Biochemist: Which surface of bacterial peptide deformylase does this 69-residue minibinder cover?

Target: MAVQKVVTYGHKALREVCANITDFSNVDILINDLFDTMYEFDGIGLACNQIGINKRMFVVDITHTKECDTPLVFMNGKIEKGTGSCVDSEGCLSLPDIRINVERFDTITYSYVDENFEKCSKEFSGMLATVIQHENDHLDGKLITDYATPTDLLKYDKALKLMKSNNVR

Starting binder: MILYEEFKNGREFKFERDPRLEKRFEYLQERKKKSGGKSGISEERKIKVTRWFLRLRARAENEDVKLDF

The predicted pose of the binder on its target:
Amino acid sequence: MAVQKVVTYGHKALREVCANITDFSNVDILINDLFDTMYEFDGIGLACNQIGINKRMFVVDITHTKECDTPLVFMNGKIEKGTGSCVDSEGCLSLPDIRINVERFDTITYSYVDENFEKCSKEFSGMLATVIQHENDHLDGKLITDYATPTDLLKYDKALKLMKSNNVR
Amino acid sequence: MILYEEFKNGREFKFERDPRLEKRFEYLQERKKKSGGKSGISEERKIKVTRWFLRLRARAENEDVKLDF
């Protein structure tokens, strides 16, 4: 149970499509590492490939809001259905000081394996749906910069180039 | 993912006990047991989680906050 390093823009791990988890024997340690890391860096969600691990898992904690009263763990998740639309200004622990307006489904049906290793299919809406879609994108090698307008890209050009140059791999 | 706004300089959180925060500690305690950890989360870890919670609550509630680290 330890704070891990968060990889940043340009690191190969952020562009990998993460593999489904088939061996759950060490997952509890990894779950705890994700939460510790997320809390250390003031996040509300964190995916495995953001700490360099190629597994389809992420954690969410929005218990500071009225929307949810428990932290959540999602493994091997898939968006089965999405309806509605909302646009929010999103930040990312892997993209310090960058904010992109991203259009998301307002409501999703998400199938996944929970922290008790039980298969679930549930409907999520609001902030929770936005966070789930954001973290799910990470597992598919997608970043919020993929949604950036040309204006956003010009605004952040130097910061993105610097981060990419620091990730020479 | 982060959905938060930066808090500027000079703001301090007044320390309050919040039932949601206590539930958070209980959850972390159970997570530690599931990973084979020792009893109890450290006081240092409780401070970090408390700081996280209060900063995010303040952003969500749009209240003035002093961050003193």

Structural biologist: Mainly an acid-rich helix, target D28 to E40, and the loops nearby. The binder's second and third helices lie across it, offering basic residues to the acids and aromatic rings to target F35 and Y39. All structures and binding changes here are computed, not measured in a lab.

Biochemist: Would R31G+S35N+K48R in the binder disrupt binding?

Structural biologist: Yes, predicted binding falls, and the variant has no reliable pose. Binder R31 normally forms salt bridges with target D28 and E115 and hydrogen-bonds to N32. Glycine cannot bridge those acids and tends to loosen helices, so I suspect it, though S35N near target D28 or K48R near E40 could contribute.

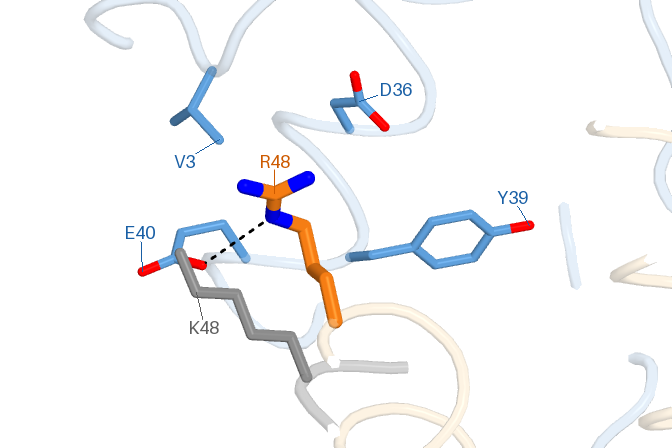
K48R beside target V3, D36, Y39 and E40, with the old side chain gray, the new one orange and target residues blue. These views use one predicted model apiece and draw its polar contacts as dashes; a bond that most other predictions lack is treated as absent in the text.

Biochemist: Does R24Y+R31N improve recognition of the target?

Structural biologist: No, predicted recognition worsens, again with an uncertain placement. Binder R24 pairs with target D61 and hydrogen-bonds to Y39. Removing both arginines takes two positive charges away from an acidic surface, a plausible cause. The starting design remains the running best.

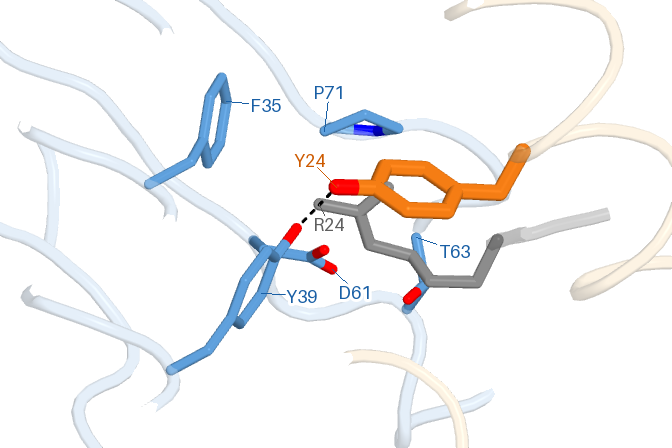
R24Y with target F35, Y39, D61, T63 and P71.

Biochemist: Should I prioritize L67Y?

Structural biologist: Yes, predicted binding rises. The leucine, in the binder's C-terminal tail, has no steady contact. Tyrosine lies against target I44, H64 and M127 and hydrogen-bonds to H64, while its backbone bonds to G91 and R99. Binder K66 and D68 also gain contacts, so a ring with a polar tip seems to anchor the tail. This becomes the running best.

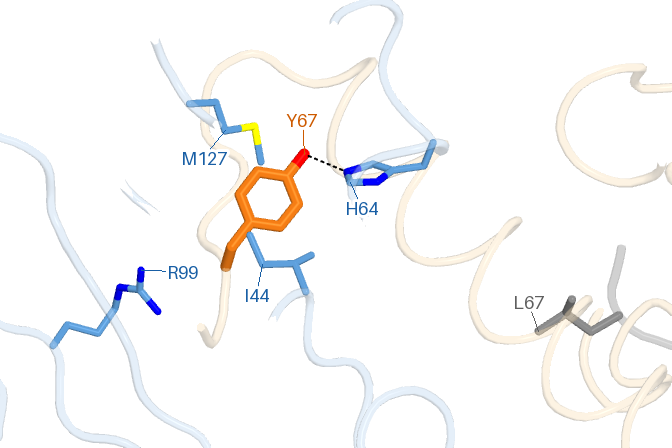
L67Y with target I44, H64, R99 and M127, the old binder laid onto the new pose.

Biochemist: Would R20Y+K66Y+Y67V disrupt binding?

Structural biologist: Yes, the prediction is weaker than for the running best. Valine keeps target I44 but loses H64, M127 and the G91 backbone bond. Binder position 20 also gives up its hydrogen bond to the target H64 backbone, while 66 still touches R99. Losing both links to H64 may be the cost.

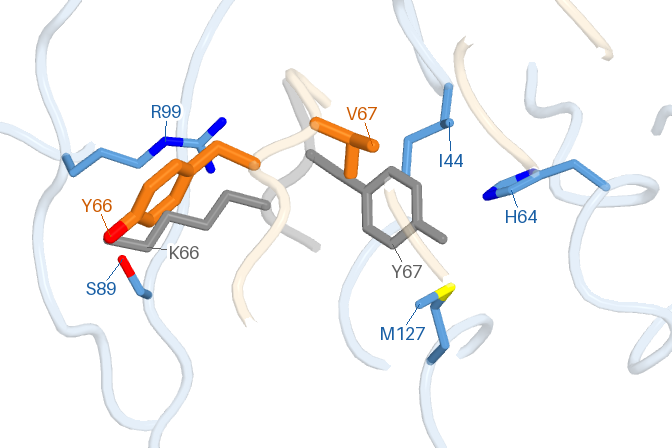
Y67V and K66Y with target I44, H64, R99 and M127.

Biochemist: Does L56R+F69S improve recognition?

Structural biologist: No, predicted recognition worsens sharply and the pose changes. Binder F69 nestles among target I44, E90, V131 and H134, whereas serine finds no lasting partner. Position 56, in the third helix, leaves target I44 and H64 and, as arginine, pairs with D28. Losing either hydrophobic contact could unseat the binder.

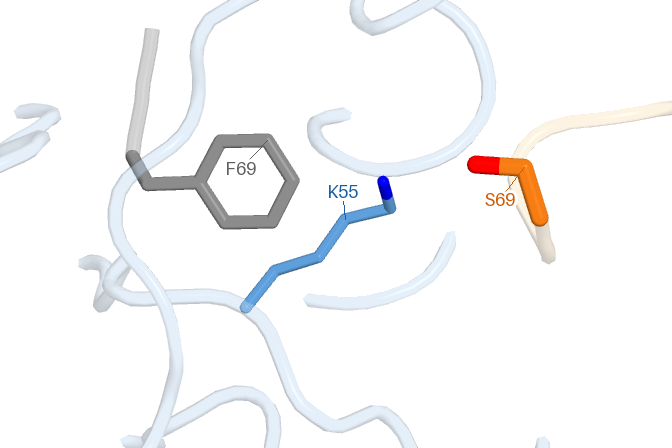
F69S with target K55, the old binder laid onto the new pose.

Biochemist: Is S35A+F69M worth prioritizing?

Structural biologist: Yes, binding is predicted to rise. Alanine, in the second helix, stays against target D28 and I29 while giving up serine's hydrogen bond to N32. Methionine keeps most of phenylalanine's pocket contacts and adds a backbone bond to target Q50. Alanine's helix preference or methionine's flexibility could explain the gain. Both carry forward in the running best.

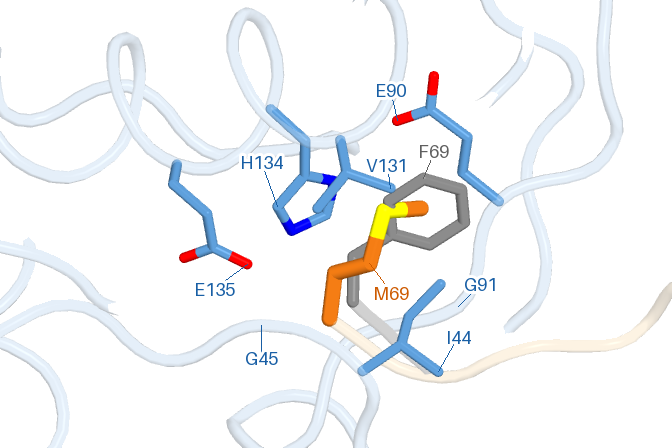
F69M with target I44, E90, G91, V131 and H134.

Biochemist: Would W52F disrupt binding?

Structural biologist: Yes, severely, in the prediction. Binder W52, in the third helix, rests on target Y39, D42 and D61 and hydrogen-bonds to the G43 backbone. Phenylalanine lacks the indole NH for that bond, and here it slips off Y39 and D61. Binder R31 also loses its bonds to target N32.

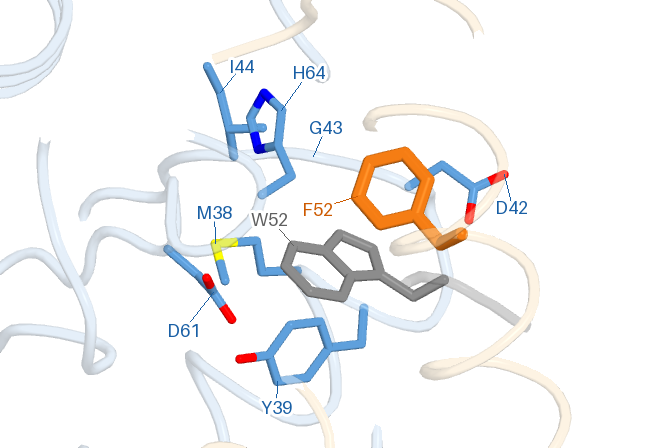
W52F with target Y39, D42, G43, I44 and D61.

Biochemist: Does K23R+Y27I+M69T confer better recognition?

Structural biologist: No, predicted recognition is much worse. Binder position 23 loses its salt bridge to target D69. Isoleucine at 27 keeps only target P71, giving up F35 and the hydrogen bond to E115. Threonine gains hydrogen bonds in the pocket but loses target E90 and Q50. The damage could lie in the helix, the tail or both.

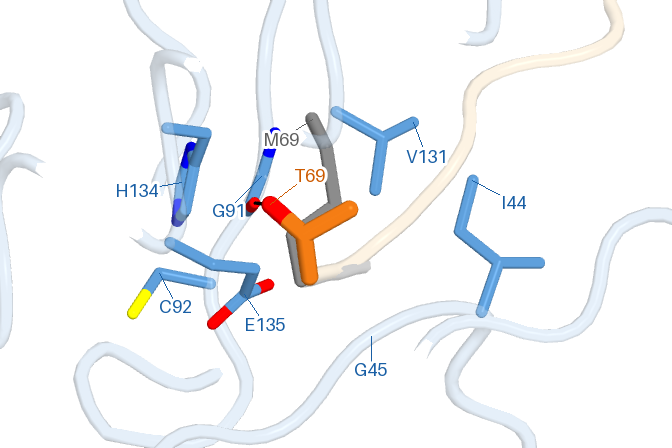
M69T with target I44, G91, V131 and H134.

Biochemist: Should I prioritize R31L+Y67F+M69I?

Structural biologist: No, predicted binding falls steeply. Leucine touches target I31 and F35 but cannot replace arginine's salt bridges. The tail largely lets go: binder F67 touches only target R99, and I69 has no stable contact. The missing hydroxyl or isoleucine's branching might be why, but this variant cannot separate them.

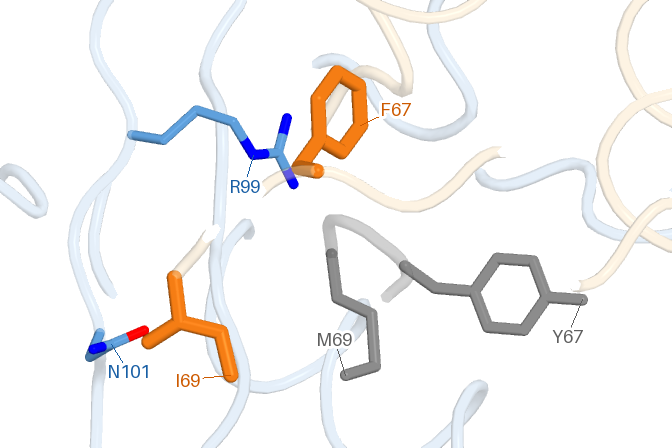
M69I and Y67F with target R99 and N101, the old binder laid onto the new pose.

Biochemist: Would L56F+K66Y+M69T disrupt binding?

Structural biologist: Yes, predicted binding drops a long way. Binder F56 adds target D42 and I44 to its H64 contact, and Y66 keeps R99. Threonine again trades target E90 and Q50 for new hydrogen bonds, and binder K34 loses target E115 and N116. Both threonine variants fare badly, hinting that the pocket prefers a longer nonpolar side chain, though neither isolates it.

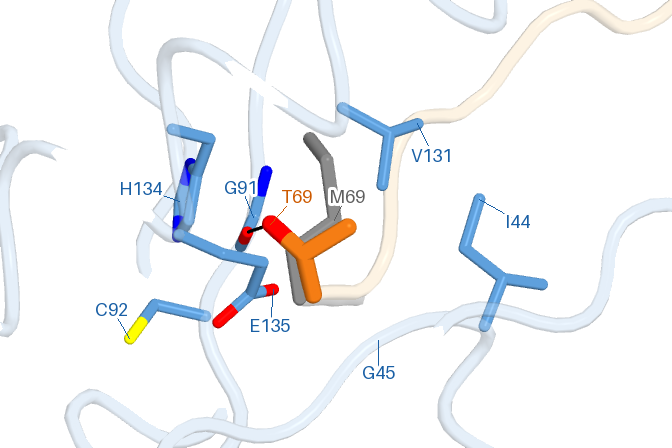
M69T with target I44, G45, G91, V131 and H134.

Biochemist: Does K32A+A35V+Y67N improve recognition?

Structural biologist: No, it is predicted to be far poorer, and the pose shifts. Asparagine still hydrogen-bonds to target H64 but loses M127 and the backbone bonds to G91 and R99, suggesting that a polar tip cannot stand in for the whole tyrosine. Binder position 32 also loses target M1, while valine keeps alanine's partners.

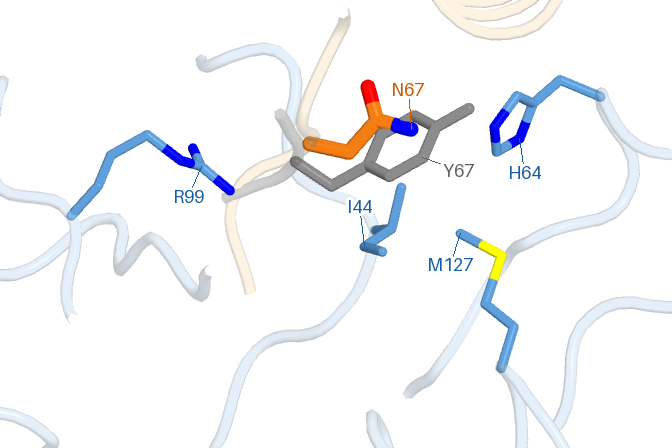
Y67N with target I44, H64, R99 and M127.

Biochemist: Would you prioritize R31I+W52F+D68L?

Structural biologist: No, expected binding falls. Isoleucine sits against target I31, N32 and F35 without arginine's salt bridges, and phenylalanine again lacks the G43 bond. In the tail, leucine keeps aspartate's contacts with target I44, G91 and L93 but not its salt bridge to R99. All three remove polar interactions, though W52F alone is already costly.

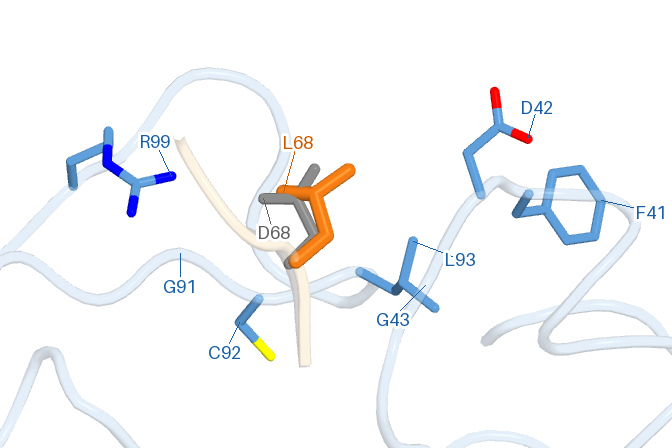
D68L with target G91, L93 and R99.

Biochemist: Would L28Q disrupt binding?

Structural biologist: No, predicted binding looks undisturbed. Leucine, in the second helix, leans on target Y39, while glutamine only grazes Y39 and M1. Binder R24 picks up target Y39 and P71, perhaps compensating. The running best keeps leucine.

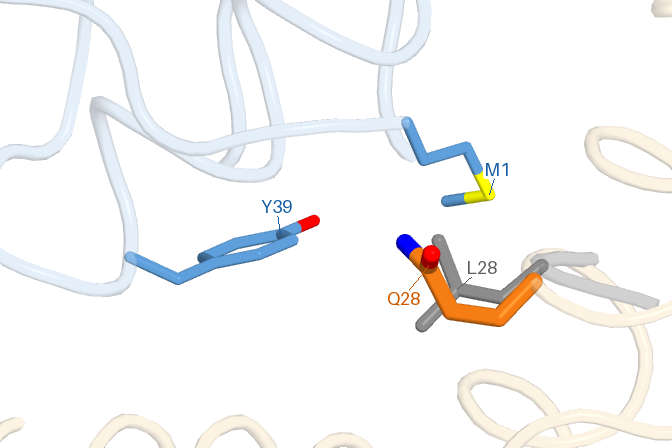
L28Q with target M1 and Y39.

Biochemist: Does A35K improve recognition?

Structural biologist: No, predicted recognition worsens greatly. Lysine gains a salt bridge to target D28 but loses I29, and binder L28, R31 and K34 each lose a contact. I infer that the helices sit too close here for a long side chain, even one of complementary charge.

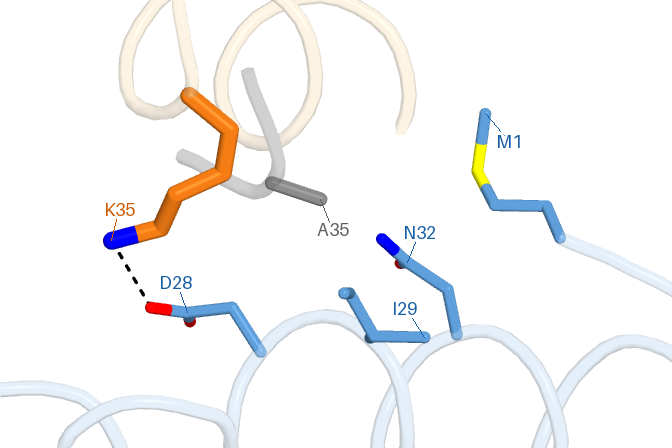
A35K with target M1, D28, I29 and N32.

Biochemist: Should I prioritize G37Q+R45H+K48R?

Structural biologist: Yes, predicted binding rises, and this becomes the running best. In the third helix, binder R48 keeps lysine's salt bridge to target E40, adds one to D36, and reaches V3 and Y39. Histidine at 45 swaps a salt bridge with target D36 for a hydrogen bond and touches M1. Glutamine, in a loop, merely brushes the target. The wider reach of R48 is a plausible cause, but it is not isolated, and K48R also appears in the weaker variant with R31G.

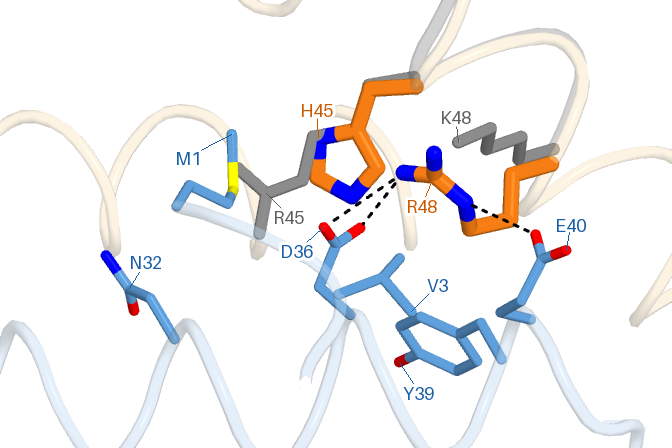
K48R and R45H with target M1, V3, D36, Y39 and E40.

Biochemist: Would H45Q+W52F disrupt binding?

Structural biologist: Yes, binding is predicted to weaken. Glutamine keeps target M1 but loses the D36 hydrogen bond. Phenylalanine this time holds Y39, D42 and D61, yet still cannot bond to G43. That bond is missing from every W52F variant, which suggests it matters.

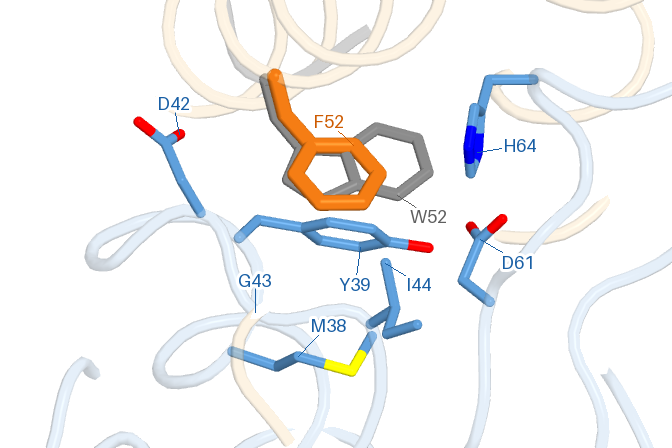
W52F with target Y39, D42, G43 and D61.

Biochemist: Which design is best overall?

Structural biologist: The one carrying S35A+G37Q+R45H+K48R+L67Y+F69M. Its modelled interface is confident, and its predicted binding is far better than the starting design's.

Final binder: MILYEEFKNGREFKFERDPRLEKRFEYLQERKKKAGQKSGISEEHKIRVTRWFLRLRARAENEDVKYDM

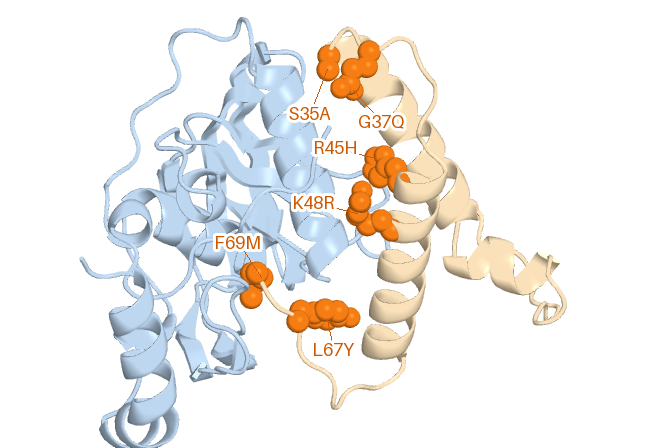
The whole final complex, with the target pale blue, the binder pale orange and side chains that differ from the start as orange spheres.

Biochemist: So what does this target want from a binder?

Structural biologist: The predictions favor positive charges facing its acids: binder R24 at target D61, R31 at D28 and E115, and R48 at D36 and E40. They favor aromatics that also hydrogen-bond: binder Y27 at target F35 and E115, W52 at Y39 and G43, and Y67 at I44 and H64. Binder position 35 seems to need a small residue, and 69 a sizeable nonpolar one, such as methionine, against target V131 and H134. Position 28 tolerates glutamine.

The clearest things to avoid are phenylalanine at binder 52 and lysine at 35. On the weaker evidence of combined mutations, the predictions also disfavor removing R31, replacing Y67, and putting short or beta-branched residues at 69.